# Side-chain requirements of a nanobody directed at a cyanobacterial Aha1-family protein

The surface covered by this nanobody is largely hydrophobic, formed by one face of a helix together with neighbouring loops and strands, and bordered by basic side chains. It belongs to an Activator of Hsp90 ATPase 1 family protein from Cyanobacteriota.

Target sequence: MWGKFQQSELRIEVSADEKKLKDSLLNIEQLEKWFFPLKFQDKRPNQLESGDKFIIKLGLVEVRNEVEIINSNCIRFLLSGGIDGYQEWCWGDEWIQSRLEGVSILPLNFAQTMNLLRLRTFVGAEIGERK

Starting nanobody (VHH, 112 residues): EVQLVESGGGLVQAGGSLRLSCVASGITIEDDFLAWYRQPPGNERDWVATIYEDFTHYADSVKGRFTVSRDNAKNTLYLQMNSLEPEDTATYYCWDVFKFIWGQGTLVTVSS

Predicted structure:
């Protein structure tokens, strides 16, 4: 697939503490609610672990993901296929940051921005729905 | 027959406006990830704008001047281009990312 090298790093404020953000990024049921266009087809362990692999499908375009590193405040995915590169999420109380670098014909900044805004909406709605 | 057909290009003076249309036939684009790209003469195809659901995003070079939209009833994607500059001269293409279908392009020439 043809494409250009792109690099995008965005940080936004969110209405969620560190624990909520960690759960939103590692818990598979939560990921499916906000991370476009991720859908897991079968039951899986309830959290992502290093070495986990999955595919994000944008219609006919596929982006393979492998969880490379998970630490207390960051997760990094290696990307191949429709994107050749990586995406890293880092978080703390009331903030989240995503860094996306790679070669793709897809406008990576758009996908990154959309998913950051979806996450912000999700964690705000989840606070109201936890009761 | 499945295709995307762009129209609305032409010659315009700097500072002017054009509205490009991309009409889909043989497919429905309502739920799709859609984009505009442009290819300046002698250069590679560059991203311009994207729309999915109600979310839009733009290349820095066109922010504030261009607006992407769609009319699902007409199965049509639009690009409103205002405050055109000579650097906007290019062939403009629409792309349905999910279906991997490109239009044939429409030429926009902006004279100084």
């Amino acid at each position: 697939m043809w494409g250009k090298f792109q690099q995008s790093e965005l940080r936004i404020e969110v209405s969620a503490d560190e624990k909520k953000l960690k759960d939103s990024l590692l818990n598979i049921e939560q990921l499916e609610k906000w991370f476009f266009p991720l859908k897991f087809q079968d039951k899986r362990p309830n959290q992502l672990e290093s070495g986990d692999k999955f595919i994000i499908k944008l219609g006919l375009v596929e982006v393979r993901n492998e969880v490379e590193i998970i630490n207390s405040n960051c997760i990094r995915f290696l990307l191949s296929g429709g994107i050749d590169g990586y995406q890293e999420w880092c978080w703390g109380d009331e903030w989240i940051q995503s860094r996306l670098e790679g070669v793709s014909i897809l406008p990576l900044n758009f996908a990154q921005t959309m998913n950051l805004l979806r996450l912000r909406t999700f964690v705000g709605a989840e606070i109201g729905e936890r009761k | 027959e499945v295709q995307l057909v762009e129209s609305g290009g032409g010659l315009v003076q700097a500072g002017g406006s054009l509205r490009l249309s991309c009409v889909a036939s043989g497919i429905t684009i309502e739920d799709d990830f859609l984009a505009w790209y442009r290819q300046p003469p002698g250069n590679e195809r560059d991203w311009v704008a994207t729309i999915y659901e109600d979310f839009t995003h733009y290349a820095d070079s066109v922010k504030g001047r261009f607006t992407v939209s769609r009319d699902n009833a007409k199965n049509t994607l639009y690009l409103q281009m205002n405050s055109l500059e000579p650097e906007d001269t290019a062939t403009y293409y629409c792309w349905d990312v999910f279906k991997f279908i490109w239009g044939q392009g429409t030429l926009v020439t902006v004279s100084s």

All structures and binding outcomes described here are computed, not measured. Numbering runs sequentially along each chain and follows no antibody convention. Replacements are always in the binder, and each candidate is compared with its parent, the best design up to that point.

## 1. T50Y, I51V and F55Q

Introducing T50Y, I51V and F55Q into CDR2 is predicted to lower binding. In the parent, T50 rests against target F110, F55 covers target F110, T113, M114 and L117, and I51 makes no steady contact. The candidate cannot be placed reliably on the target. Crowding at position 50 or lost hydrophobic cover at 55 may contribute, but the effects are inseparable.

## 2. E53K, F55E and F98D

With E53K, F55E and F98D installed, the nanobody is expected to be a far inferior binder. The parent's E53 only grazes target R118, whereas F98 in CDR3 lies against target F36, L58 and G59 and shares a backbone hydrogen bond with target L60. No dependable complex emerges. Exchanging interfacial phenylalanines for carboxylates, which are costly to remove from water, is a plausible cause.

## 3. T50E and F100L

The pair T50E and F100L falls far short of the parent in predicted binding. It puts a charge where binder T50 meets target F110 and removes the CDR3 ring that touches target V61. The new arrangement is uncertain, and either replacement could be responsible.

## 4. E53L and F55K

E53L with F55K can be called a predicted loss for binding. Leucine removes an acidic group near target R118, while lysine brings a charge to the hydrophobic helix face around target M114 and L117. Both seem unfavourable, although the candidate yields no trustworthy geometry against which to check this.

## 5. Y52D

For the Y52D variant, predicted affinity falls relative to the parent. Binder Y52 in CDR2 spans target F36, F110 and M114, and with aspartate there the binding mode is unresolved. This isolated replacement suggests that a short, charged side chain cannot stand in for a ring within that nonpolar cluster.

## 6. T50M

T50M merits attention because it leaves modelled binding about the same. Methionine keeps threonine's contact with target F110 and also reaches target P107, while binder F55 loses touch with target T113. The site apparently accommodates a flexible, nonpolar chain without rewarding it, and the replacement is not carried forward.

## 7. T50R

Introducing T50R is predicted to lower binding sharply. Threonine's contact with target F110 gives way to a complex too uncertain to interpret. Since methionine is tolerated, length alone is an unlikely explanation; more probably, the bulky, charged guanidinium group is poorly suited to burial beside target P107 and F110.

## 8. F55M and F98V

With F55M and F98V in place, the nanobody is modelled as a much poorer binder. The parent's rings lie on the target helix and on the patch around target F36 and L58, respectively, and their successors cannot be located with confidence. Both new residues are nonpolar, so hydrophobicity alone appears insufficient for this pair of positions.

## 9. E53K, H57L and F98T

The set E53K, H57L and F98T underperforms the parent in predicted binding. Binder H57 in CDR2 originally hydrogen-bonds to target N109 and leans on target N109 and F110. Leucine cannot form that side-chain bond, threonine offers less surface than binder F98, and lysine may repel target R118. Without a settled structure, the loss cannot be apportioned.

## 10. H57G

H57G can be called a large predicted gain for binding. Glycine gives up the hydrogen bond to target N109 and only brushes target F110. Meanwhile, framework W47 of the binder gains contact with target F110, and binder F55 loses target T113.

One reading is that histidine obstructs a better fit between the framework tryptophan and the target's ring, although glycine's backbone freedom may also help. A residue can thus make a hydrogen bond and still be worth removing. This candidate becomes the parent.

## 11. V97I and F100W

For the variant carrying V97I and F100W, predicted affinity rises. In CDR3, V97 only skims target L58, V61 and L106, whereas isoleucine settles against target P107. Binder F100 touches target L60 and V61 in this parent; tryptophan keeps the latter and extends to target I105. Larger nonpolar side chains plausibly fill this hydrophobic region better, though neither is tested alone. Both are carried forward with H57G.

## 12. F55E

F55E is instructive because it impairs modelled binding. The parent's F55 lies across target F110, M114, L117 and R118, of which glutamate retains only F110. The salt bridge that binder E53 makes with target R118 in the parent also disappears. A carboxylate seems a poor match for this mostly nonpolar face, even with an arginine nearby, and the parent is retained.

## 13. T50Q and F98W

Introducing T50Q and F98W is expected to lower binding greatly. The parent's T50 meets target F110, and its F98 contacts target F36 and L58 while bonding through the backbone to target L60. The candidate adopts no convincing orientation. A buried amide at position 50 or an oversized ring at 98 could each account for this.

## 14. Y52F, F55H and F98Q

With Y52F, F55H and F98Q installed, the nanobody is predicted to be a superior binder. Its F52 keeps tyrosine's contacts with target F36, F110 and M114, so these do not need the hydroxyl. Binder H55 holds target F110 and M114 but releases L117 and R118. Binder Q98 stays against target F36, leaves L58, and moves its backbone hydrogen bond from target L60 to G59.

Elsewhere, binder W100 gains target L58 and L106, and binder F33 exchanges target L58 for A111. Binder E44 and W47 lose their contacts with target K4 and F110, respectively. The benefit may come from CDR3 repacking around its tryptophan, but no single replacement can be credited. All three pass into the new parent.

## 15. F33L, F52Y and Q98L

The combination F33L, F52Y and Q98L trails the parent in computed binding. In CDR1, F33 touches target F36, P107, F110 and A111, whereas leucine reaches only target L58 and F110. Tyrosine at binder position 52 preserves the existing contacts. Binder L98 moves from target F36 to L58 and lacks the backbone bond to target G59.

Binder W100 also loses target L58 and I105, and the salt bridge from binder E53 to target R118 breaks, although binder W47 regains target F110. Looser packing around the CDR1 and CDR3 changes is a reasonable inference, and the parent stands.

## 16. T50D, F52L and H55N

Together, T50D, F52L and H55N amount to a heavy predicted loss for binding. All three positions contact target F110 in the parent, but the candidate sits differently. Its D50 hydrogen-bonds to target T121, L52 meets target W34, and N55 touches target T121 and F122. These contacts probably reflect displacement once a charge enters CDR2 and these rings are removed, and the replacements are discarded.

## The resulting design

The best design is candidate 14, which carries Y52F, F55H, H57G, V97I, F98Q and F100W. Its predicted binding is far better than that of the starting nanobody, and its interface is modelled with confidence.

Final sequence: EVQLVESGGGLVQAGGSLRLSCVASGITIEDDFLAWYRQPPGNERDWVATIFEDHTGYADSVKGRFTVSRDNAKNTLYLQMNSLEPEDTATYYCWDIQKWIWGQGTLVTVSS

## Views of the modelled structures

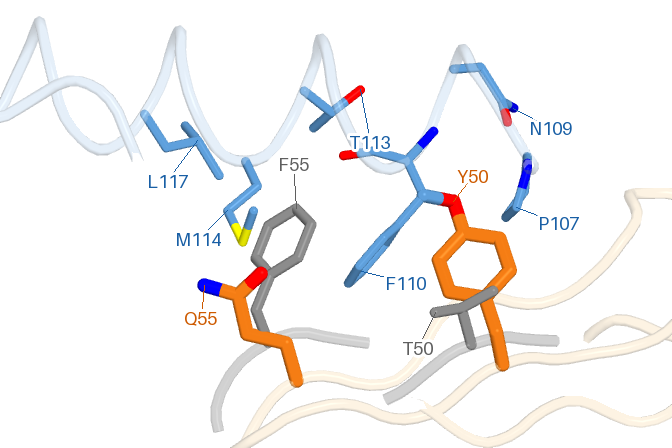
T50Y and F55Q near target P107, N109, F110, T113, M114 and L117, with old side chains gray, new ones orange and target residues blue. Only one of the repeated predictions is pictured each time, with dashes for its possible hydrogen bonds; the description keeps to bonds found in a majority of the models.



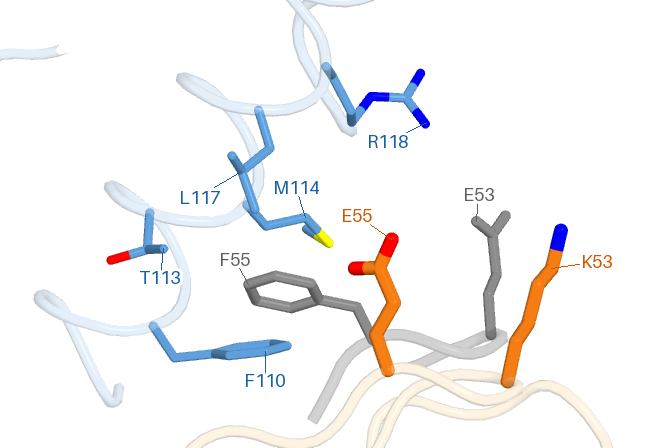
E53K and F55E beside target F110, M114, L117 and R118.



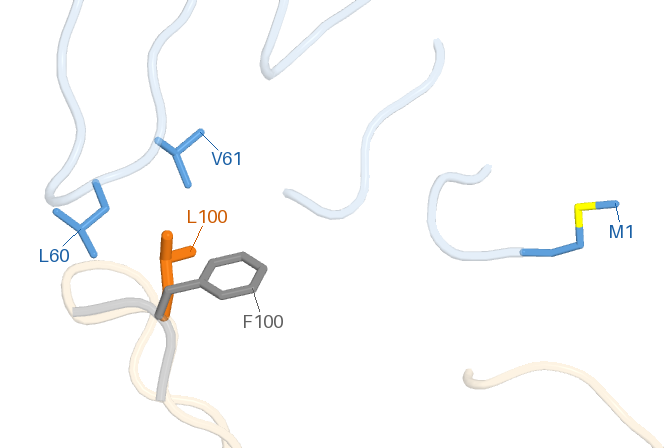
F100L with target M1, L60 and V61.



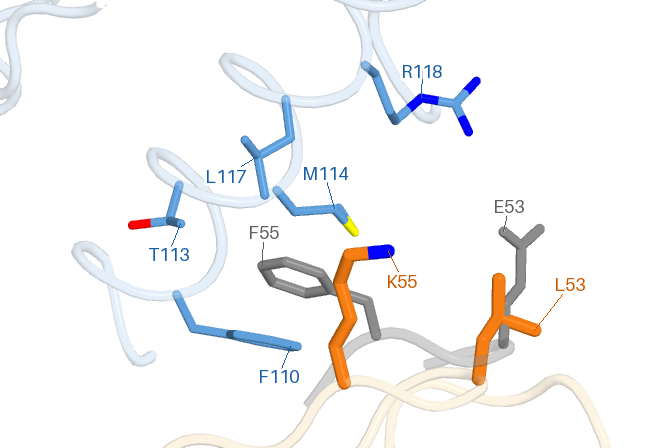
E53L and F55K near target F110, M114, L117 and R118.



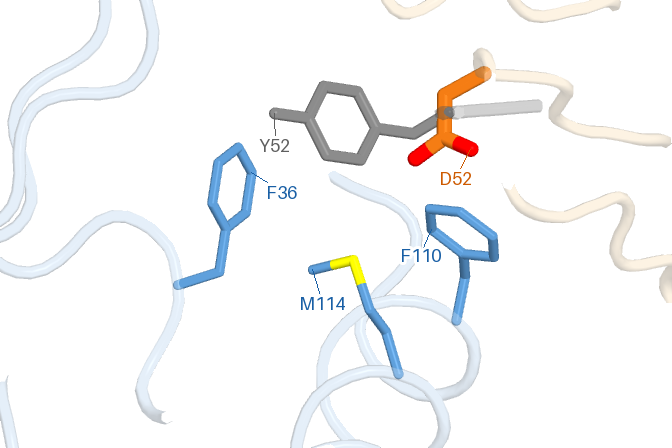
Y52D among target F36, F110 and M114.



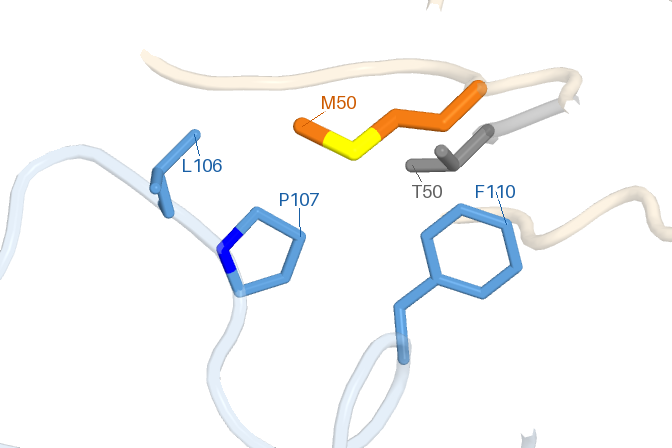
T50M beside target L106, P107 and F110.



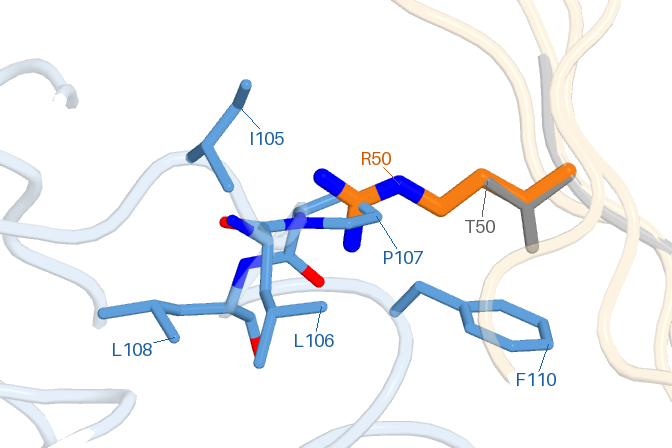
T50R superimposed on the parent's pose, near target I105, P107 and F110.



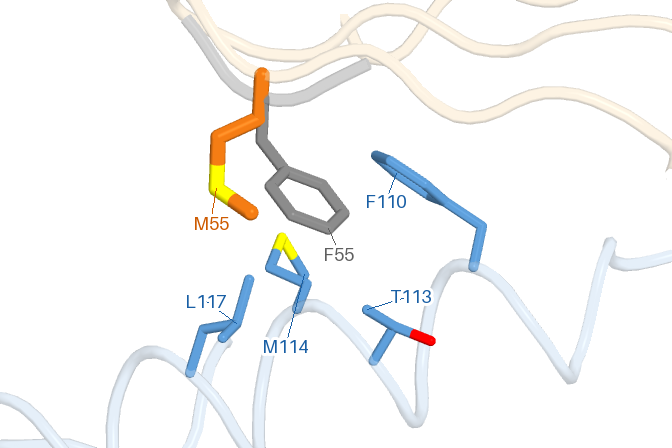
F55M with target F110, T113, M114 and L117.



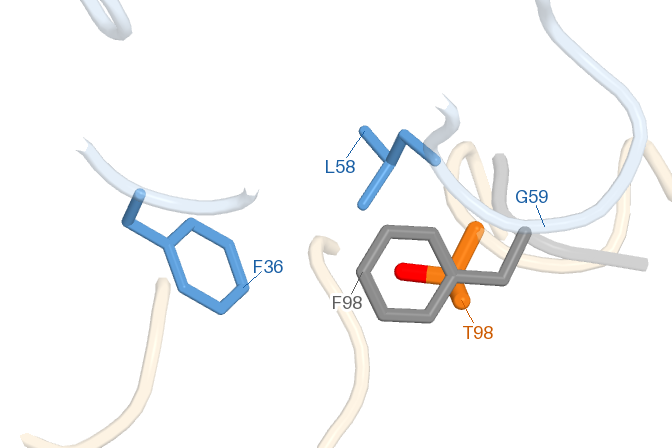
F98T beside target F36, L58 and G59.



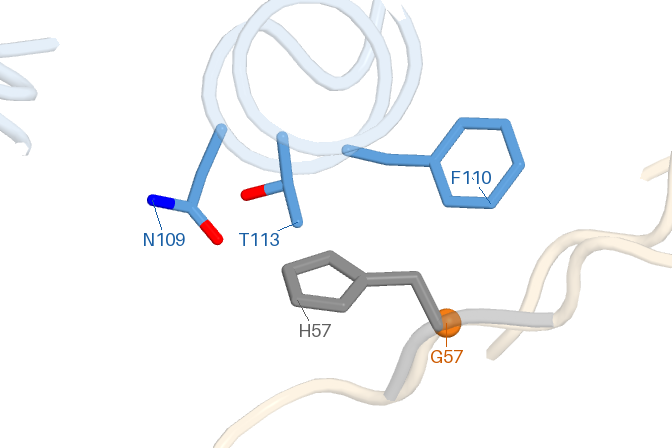
H57G near target N109, F110 and T113.



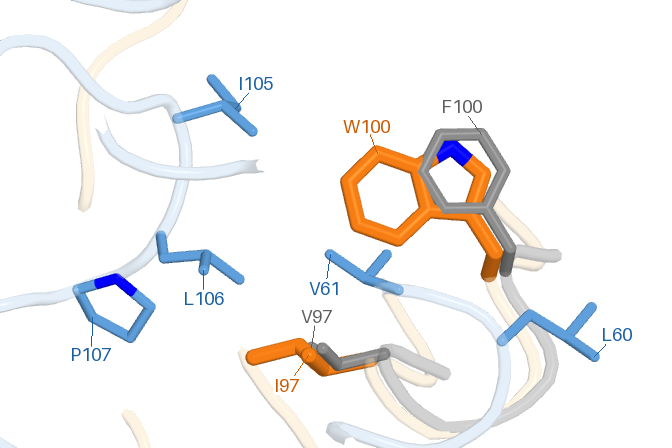
V97I and F100W with target L60, V61, I105, L106 and P107.



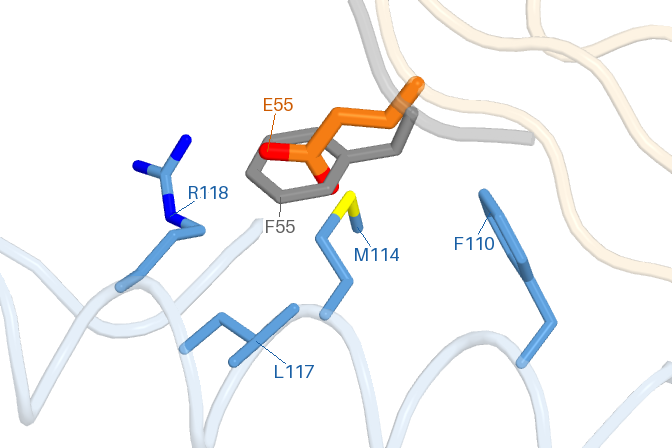
F55E beside target F110, M114, L117 and R118.



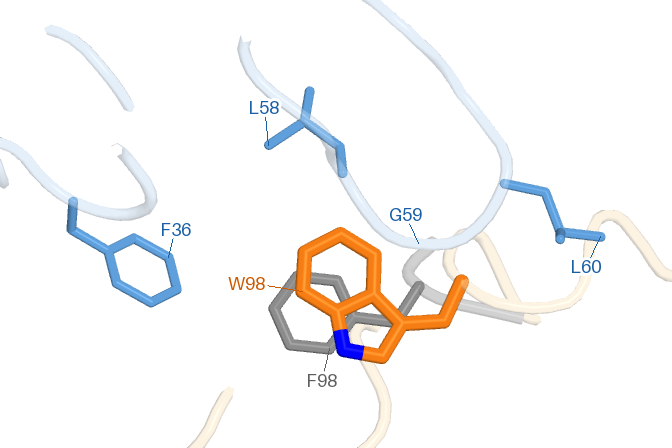
F98W near target F36, L58, G59 and L60.



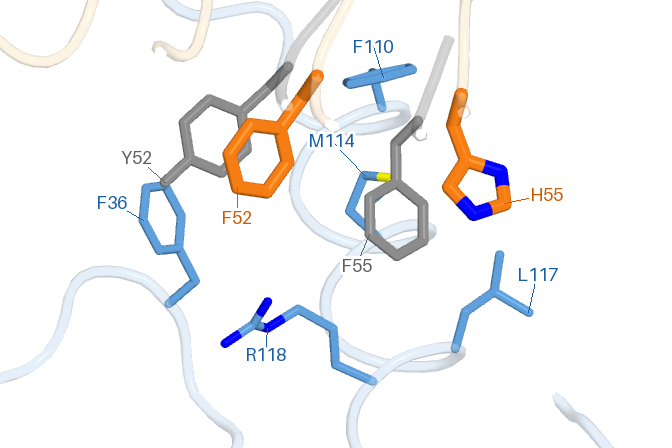
Y52F and F55H with target F36, F110, M114, L117 and R118.



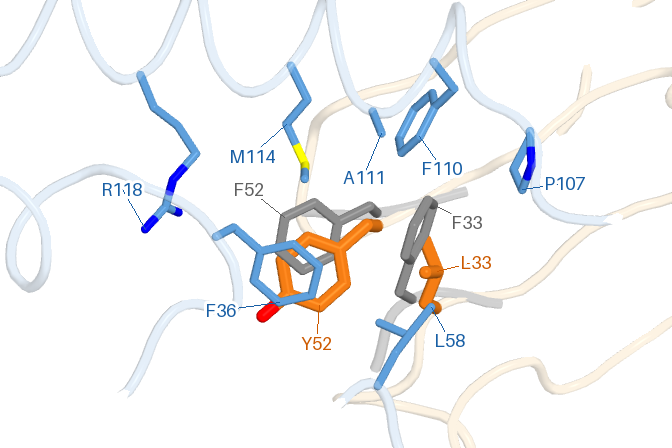
F33L and F52Y among target F36, L58, P107, F110, A111 and M114.



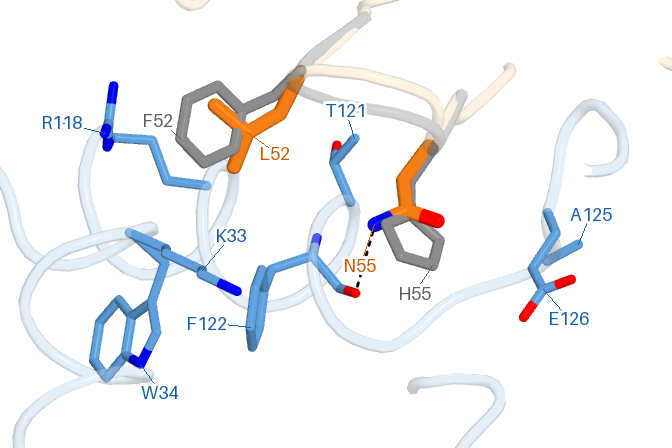
F52L and H55N near target W34, T121 and F122, with the parent superimposed on the candidate's pose.



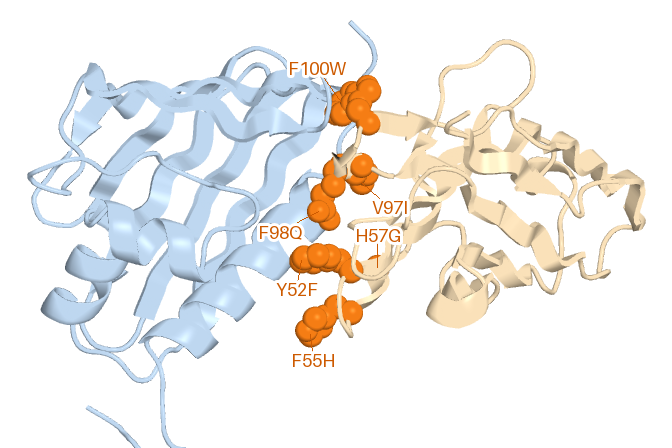
The final complex, with the target pale blue, the binder pale orange and side chains that differ from the start as orange spheres.

## What the target asks of a binder

The predictions favour nonpolar cover over target F36, F110 and M114, supplied by rings at binder positions 33, 52 and 55. Position 50 accepts threonine or methionine, and position 57 does much better as glycine than as histidine. Around target I105, L106 and P107, they favour large hydrophobic residues: W95, I97 and W100 in CDR3, supported by framework Y37, W47 and W102. Position 98 need not be aromatic, since glutamine also touches target F36 and makes a backbone hydrogen bond.

Charge is best kept at the edges, where binder D46 and E53 pair with target K4 and R118. The predictions argue against charged side chains at binder positions 50, 52 and 55, each of which loses modelled affinity when one is introduced alone.